# Shaping a minibinder against an archaeal SCP2 domain-containing protein

We began with a helical minibinder of 65 residues, set against the strands and a neighbouring helix of an archaeal SCP2 domain-containing protein. Every structure and outcome here was computed by a prediction model rather than measured, and real binding may differ.

The target: MIVGFNIDGIDASKKENAGGDLQVNYRPEITEIEEAQVNAFEEPVAKINFEFTVSYVAGDDEAARIQMDGNVLWKGNIDLVTEAWEEDNKLPEEIEAPLMNELYRKLLSEAVGIANTLNLLPPIPTPQVDQ

The starting binder: SFEERLEEFKEAVKNNDKEKAKEAARKILDLGNIEETKKLYEAAKELGYDGYSSFKYLFKNRLNQ

A model of the two together, with the target as the first chain:
């Protein structure tokens, strides 16, 4: 189960005057998994490092980019988690789905704030009022 | 161009260059539209590339729209 969520770094940039309609792409990625000892817990945890990239694209060019790196602390079945990572660079299915959902939920929320700071459209669909 | 990025991906996979394949896939996924994402997915299936941990999950999210 997830017992910690930490953002370690944020790197965001926007090209000067990159107007027009922008396509937004997300790329979550697990970059490393290691066993870690945390004083709050008797048992070791799996420290699951992530990278989350939001790309704003105009045609064939990236007009803006928001990238966050950090880690999730996972308690339980850590041998299964670390062995799967060491063997194939993969997560067990029953762990990957809730982990990916949490990454999307937490990091898209952060990306909305960062996009606002850069005067970019939010990286999520918004209701449209037209006419 | 997308065609160049896709060719770089295919070459890297065929050469078993995991870091180049990963980087090429990242560029395609970051810059690509839905059609280009489909083409990357099909190439990966054909070549037996299973990617980094989130790779399959990303295709499910993008291509089921």
């Amino acid at each position: 189960m997830i017992v910690g969520f930490n953002i370690d770094g944020i790197d965001a940039s926007k090209k000067e005057n990159a107007g027009g309609d922008l396509q937004v792409n997300y790329r979550p990625e697990i970059t490393e998994i290691e066993e870690a000892q945390v004083n709050a817990f008797e048992e070791p945890v799996a420290k699951i490092n992530f990278e989350f990239t939001v790309s704003y694209v105009a045609g064939d060019d990236e007009a803006a980019r928001i990238q966050m790196d950090g880690n999730v602390l996972w308690k339980g079945n850590i041998d299964l988690v670390t062995e799967a990572w060491e063997e194939d660079n993969k997560l067990p299915e029953e762990i990957e789905a809730p982990l990916m959902n949490e990454l999307y939920r937490k990091l898209l929320s952060e990306a909305v704030g960062i996009a606002n700071t850069l005067n970019l459209l939010p990286p999520i669909p918004t209701p449209q009022v037209d006419q | 161009s997308f065609e160049e990025r896709l060719e770089e991906f295919k070459e890297a996979v065929k050469n078993n260059d995991k870091e180049k394949a990963k980087e090429a896939a990242r560029k395609i996924l970051d810059l690509g539209n839905i059609e280009e994402t489909k083409k990357l997915y099909e190439a990966a299936k054909e070549l037996g590339y299973d990617g980094y941990s989130s790779f399959k999950y990303l295709f499910k999210n993008r291509l089921n729209q």

The binder's second helix lay against the strands, where its Asp30 formed salt bridges with target Arg27 and Arg65, and its Arg26 paired with target Glu29. From the fourth helix, binder Tyr57 rested on target Met100, while binder Arg62 hydrogen-bonded to the backbone of target Tyr26. Each round made substitutions in the current lead, the best binder so far.

## The strands around target Arg27

Round one changed aspartate 30 to tryptophan and lysine 56 to histidine. In summary, it was a large predicted setback. The model could no longer place the binder with confidence. Binder Lys56 had only grazed target Glu93, so the likelier cause was trading the aspartate's salt bridges for a bulky, uncharged ring.

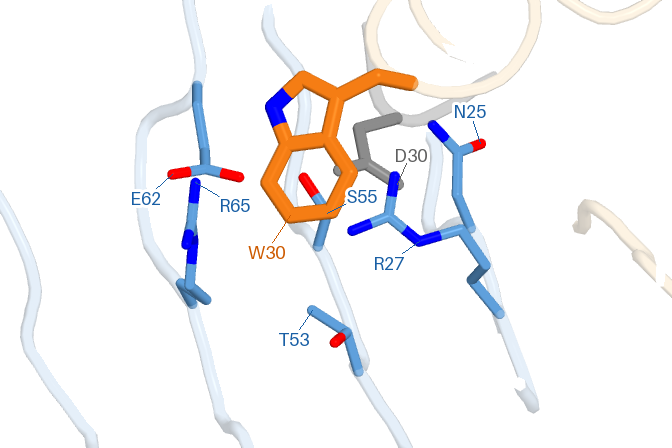
Aspartate 30 to tryptophan, with the old side chain gray, the new one orange, and target residues including Asn25, Arg27 and Arg65 blue. Only one of the repeated predictions is pictured each time, with dashes for its possible hydrogen bonds; the text counts only contacts that most of the models share.

Round two changed lysine 22 to tyrosine and leucine 58 to glutamine. Predicted affinity was lower than the current lead's. Binder Tyr22 settled on target Glu29, which binder Tyr52 left. Binder Gln58 kept the leucine's contacts with target Arg27 and Pro28 and added a hydrogen bond to the latter's backbone, perhaps too little to repay burying a polar group.

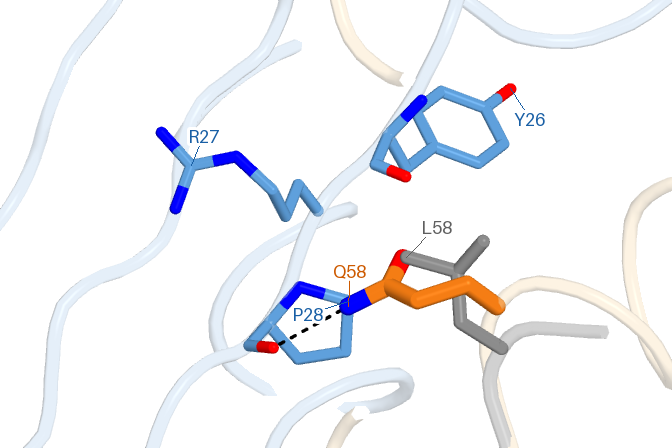
Leucine 58 to glutamine, beside target Tyr26, Arg27 and Pro28.

In round three, introducing aspartate 30 to tyrosine and lysine 56 to tyrosine sharply lowered predicted affinity. No reliable binding arrangement emerged. Again, a ring probably could not replace an acid facing the target's arginines, although position 56 had also changed both times.

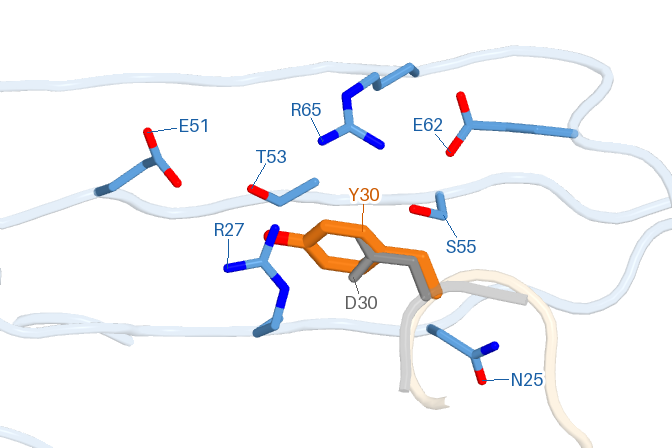
Aspartate 30 to tyrosine, overlaid on the earlier pose near target Arg27 and Arg65.

## The binder's loops and neighbouring helices

Round four changed serine 1 to aspartate, aspartate 50 to histidine and tyrosine 57 to isoleucine. Taken together, they appeared binding-neutral in the model. Binder position 50 lost its salt bridge to target Lys90, while binder Ile57 kept contact with target Met100 and added Glu96. Gains and losses may have cancelled, and the starting design remained the current lead.

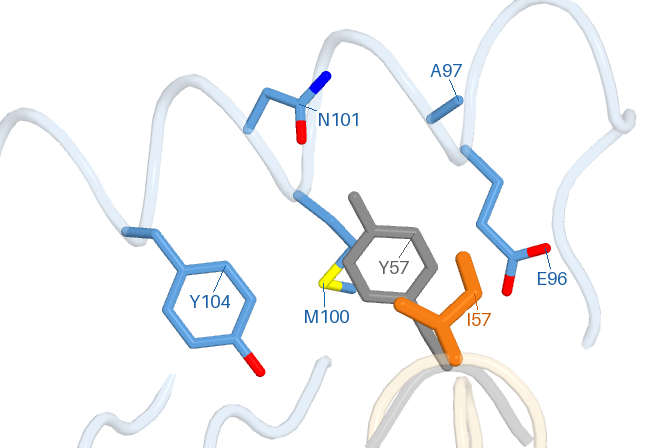
Tyrosine 57 to isoleucine, near target Glu96, Met100 and Tyr104.

Round five changed serine 1 to glycine and serine 53 to proline. Versus the current lead, this was predicted to be about an equally good binder. Binder Pro53 leaned on target Trp85 and Asn89, which the serine had only brushed, but binder Asp50 lost its bridge to target Lys90. Neither substitution was kept.

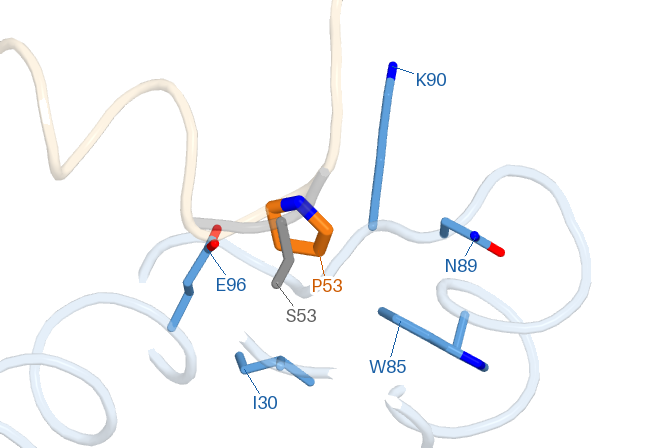
Serine 53 to proline, near target Trp85, Asn89 and Lys90.

Round six changed leucine 31 to phenylalanine, tyrosine 52 to histidine and arginine 62 to histidine. The short version was worse expected binding. Binder Phe31 extended its reach to target Val57 and Asp60, but binder His62 lacked the arginine's hydrogen bond to target Tyr26. Bonds from binder Leu29 to target Asn25 and binder Asn61 to target Tyr104 also vanished, and these losses may have outweighed the new contacts.

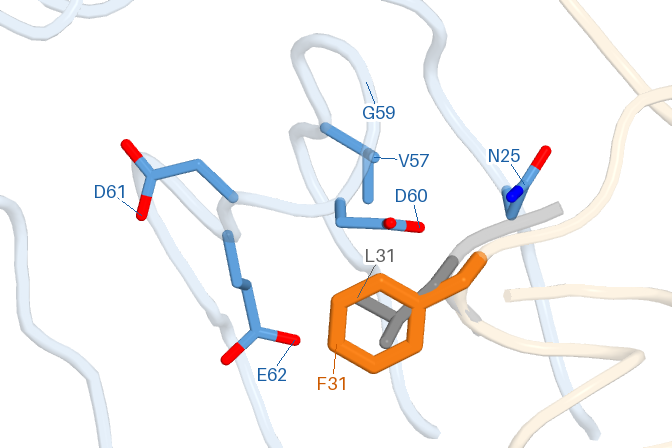
Leucine 31 to phenylalanine, beside target Val57, Asp60 and Glu62.

Round seven changed glutamate 8 to leucine and glutamate 36 to glutamine. The prediction amounted to a neutral change. Neither position touched the target steadily, before or after. Binder Arg5 lost its salt bridge with target Asp60, suggesting that this pairing mattered little. The starting design stayed in place.

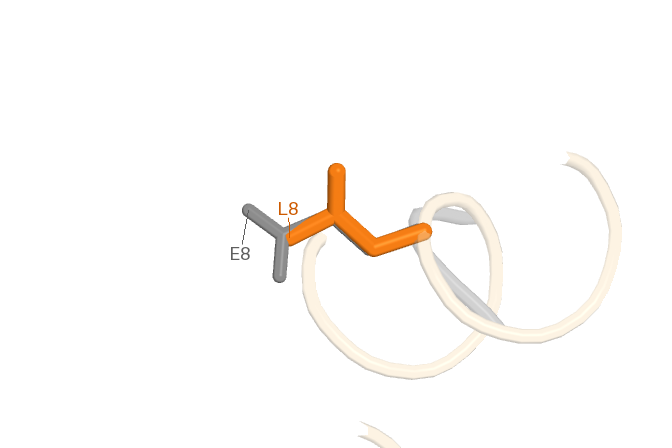
Glutamate 8 to leucine, with no target residue near enough to draw.

Round eight changed asparagine 16 to lysine, serine 53 to lysine and asparagine 61 to isoleucine. Modelled affinity was higher, and this became the current lead. The binder shifted, and its position 61 exchanged a hydrogen bond to target Tyr104 for nonpolar contact with target Val24, Ile124 and Pro125. Backbone hydrogen bonds joined binder Ile61 to target Val24 and binder Phe59 to target Tyr26. Neither lysine made steady contact, so this rearrangement was a plausible source of the gain.

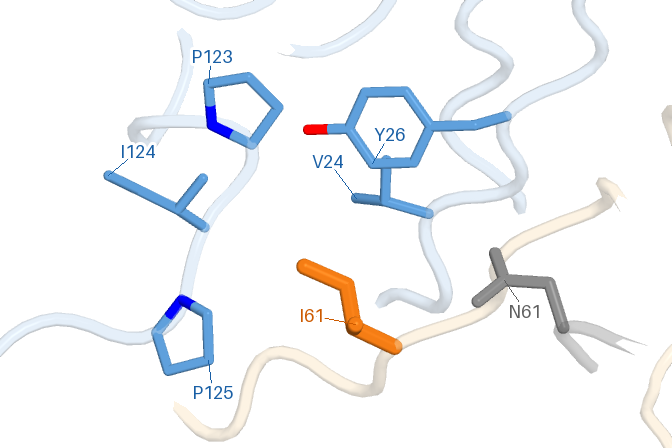
Asparagine 61 to isoleucine, with the old binder overlaid on the new pose near target Val24, Ile124 and Pro125.

In round nine, introducing lysine 53 to proline and isoleucine 61 to glutamine greatly raised predicted affinity. The binder shifted again, setting its Pro53 against target Trp85 and its Gln61 against target Tyr26 and Tyr104. The recent backbone pairing disappeared, but binder Leu29 regained its bond to target Asn25, and binder Tyr52 engaged target Arg27 and the Pro28 backbone. Proline may have steadied the loop, though it had brought no gain in round five's combination. Both substitutions went forward, along with binder Lys16.

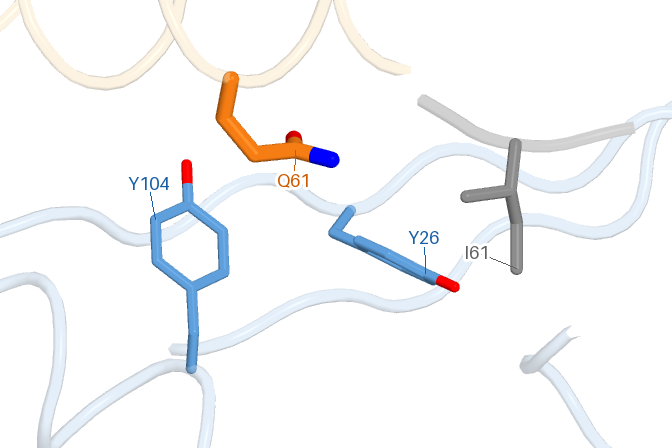
Isoleucine 61 to glutamine, with the old binder overlaid on the new pose beside target Tyr26 and Tyr104.

## The faces of the binder's second and fourth helices

Round ten changed asparagine 33 to aspartate and lysine 56 to tryptophan. As a pair, they appeared to strongly disfavor binding in the model. In the current lead, binder Lys56 formed a salt bridge with target Glu93, whereas tryptophan found no lasting partner. Binder Tyr52 also let go of target Arg27 and Pro28. Binder position 33 only skimmed target Gln23 either way, making the lysine's removal the likelier cause.

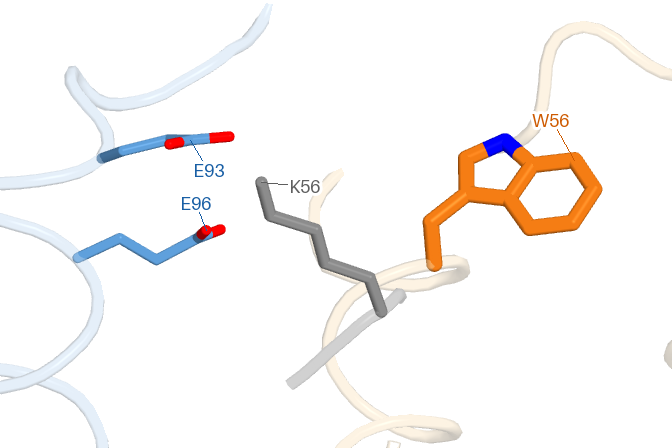
Lysine 56 to tryptophan, near target Glu93 and Glu96.

Round eleven changed arginine 26 to tryptophan and leucine 58 to methionine. Versus the current lead, this was predicted to be much the weaker binder. Binder Met58 kept the leucine's partners. Binder Trp26 lay against target Arg27 and Glu29 but could form no salt bridge, and binder Leu29 and Tyr52 both lost their packing against that arginine. The missing charge pair and looser fit may both have contributed.

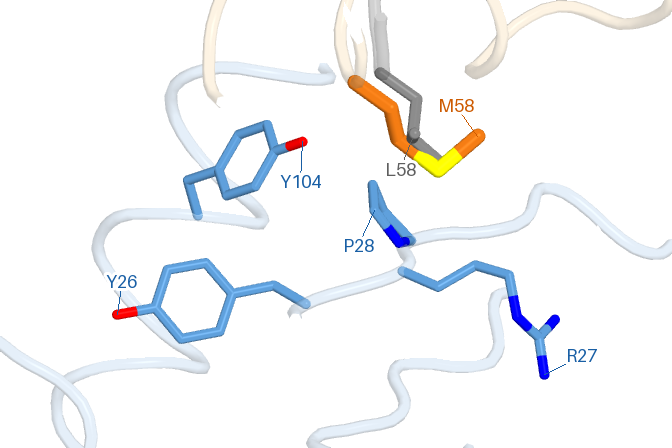
Leucine 58 to methionine, near target Arg27, Pro28 and Tyr104.

Round twelve changed arginine 26 to tyrosine and arginine 62 to valine. In short, far worse binding was expected. The binder's placement became uncertain, so new contacts could not be read. Tyrosine lacked the charge to pair with target Glu29, and valine's side chain could not hydrogen-bond to target Tyr26, which probably loosened both helices.

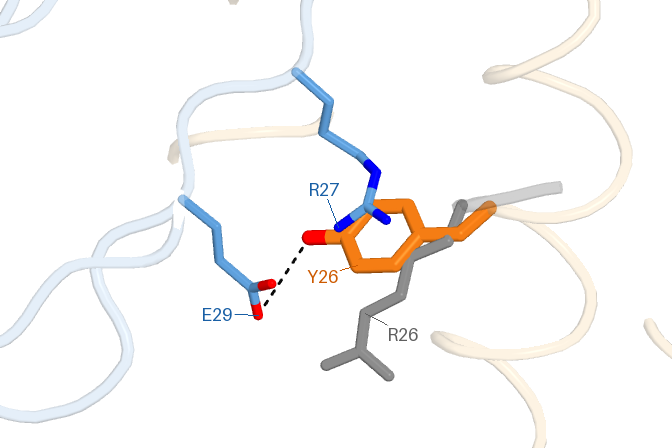
Arginine 26 to tyrosine, beside target Arg27 and Glu29.

Round thirteen changed arginine 26 to glutamate, aspartate 30 to glutamate and asparagine 33 to histidine. The computed verdict was a large setback. No dependable complex was found. Reversing the charge at binder position 26 would have set an acid against target Glu29, and the longer acid at position 30 may have fitted poorly, but these effects could not be separated.

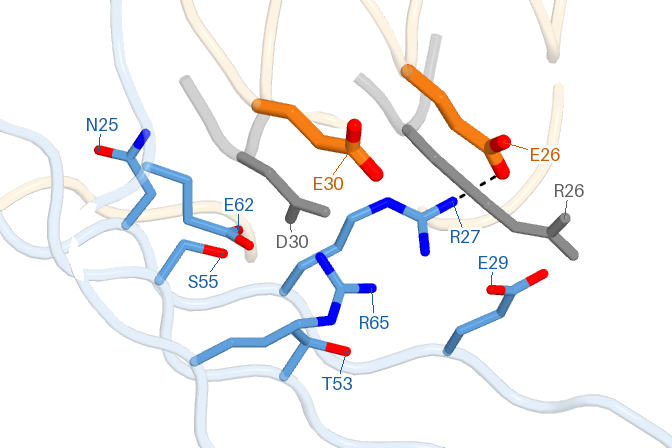
Aspartate 30 to glutamate and arginine 26 to glutamate, near target Arg27, Glu29 and Arg65.

Round fourteen changed arginine 26 to glycine, aspartate 30 to glutamine and arginine 62 to histidine. Predicted affinity was far below the current lead's. The model again settled on no trustworthy arrangement. The charges that had paired with target Glu29, Arg27 and Arg65 were gone, as was the long reach to target Tyr26, and glycine may also have weakened the helix.

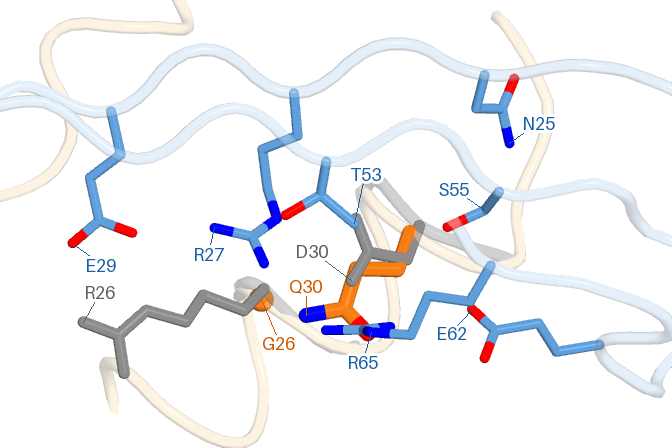
Aspartate 30 to glutamine and arginine 26 to glycine, overlaid on the earlier pose near target Arg27, Glu29 and Arg65.

## Around target Asn25 and Tyr26

In round fifteen, introducing serine 1 to glycine, leucine 29 to isoleucine and glutamine 61 to isoleucine greatly lowered predicted affinity. Binder Ile29 still touched target Arg27 but lost the backbone hydrogen bond to target Asn25, perhaps because isoleucine branches close to the backbone. Binder Ile61 kept target Tyr104 but lost Tyr26. That same isoleucine had been part of round eight's gain, so its effect may have depended on the pose.

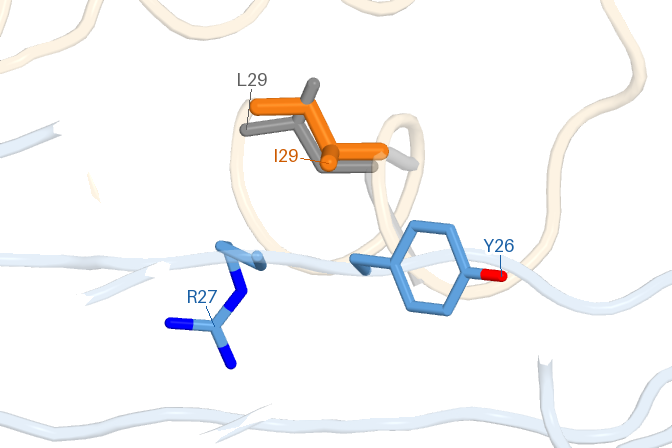
Leucine 29 to isoleucine, beside target Tyr26 and Arg27.

Round sixteen changed serine 1 to histidine, phenylalanine 2 to histidine and arginine 62 to asparagine. Put briefly, predicted binding was far worse. The binder could not be positioned reliably. Its first two residues had hardly met target Asp60, whereas asparagine was probably too short to reproduce the arginine's contacts with target Asn25 and Tyr26. Losing the phenylalanine might also have disturbed the binder's own fold.

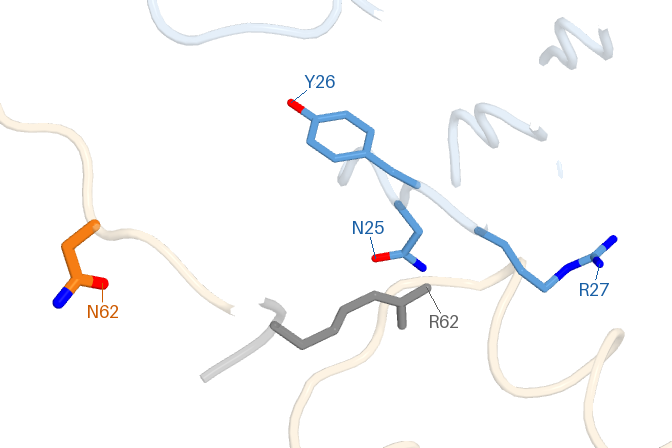
Arginine 62 to asparagine, overlaid on the earlier pose near target Asn25, Tyr26 and Arg27.

## The interface as a whole

The best design came from round nine and was predicted to bind far better than the start. It carried asparagine 16 to lysine, serine 53 to proline and asparagine 61 to glutamine.

Its sequence: SFEERLEEFKEAVKNKDKEKAKEAARKILDLGNIEETKKLYEAAKELGYDGYPSFKYLFKQRLNQ

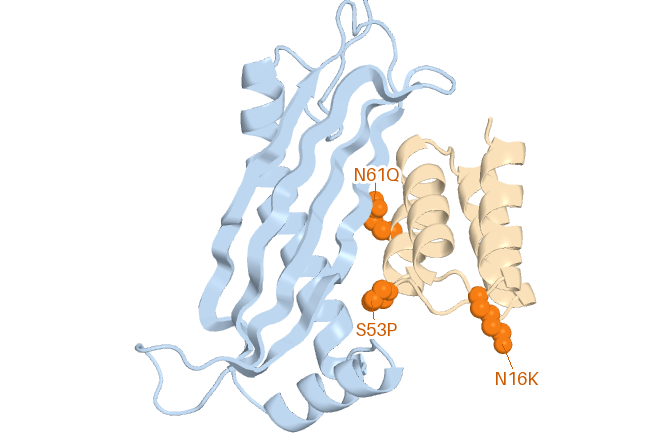
The whole final complex, with the target pale blue, the binder pale orange, and side chains that differ from the start as orange spheres.

So what did this target want? The predictions favored matched charges: binder Asp30 facing target Arg27 and Arg65, binder Arg26 facing target Glu29, and binder Lys56 facing target Glu93. Along the target strand from Asn25 to Pro28, they favored binder leucines at 29 and 58 for packing, with tyrosine at 52 and a long arginine at 62 to hydrogen-bond to the backbone. Against the target's aromatic residues, they favored binder Pro53 on target Trp85 together with binder Gln61 on target Tyr26 and Tyr104.

Because every round combined substitutions, these preferences remained inferences. The predictions tolerated changes at binder positions 1, 8, 36, 50 and 57, but consistently disfavored designs that replaced the charged residues at 26, 30 or 56 with aromatic rings, or shortened the arginine at 62.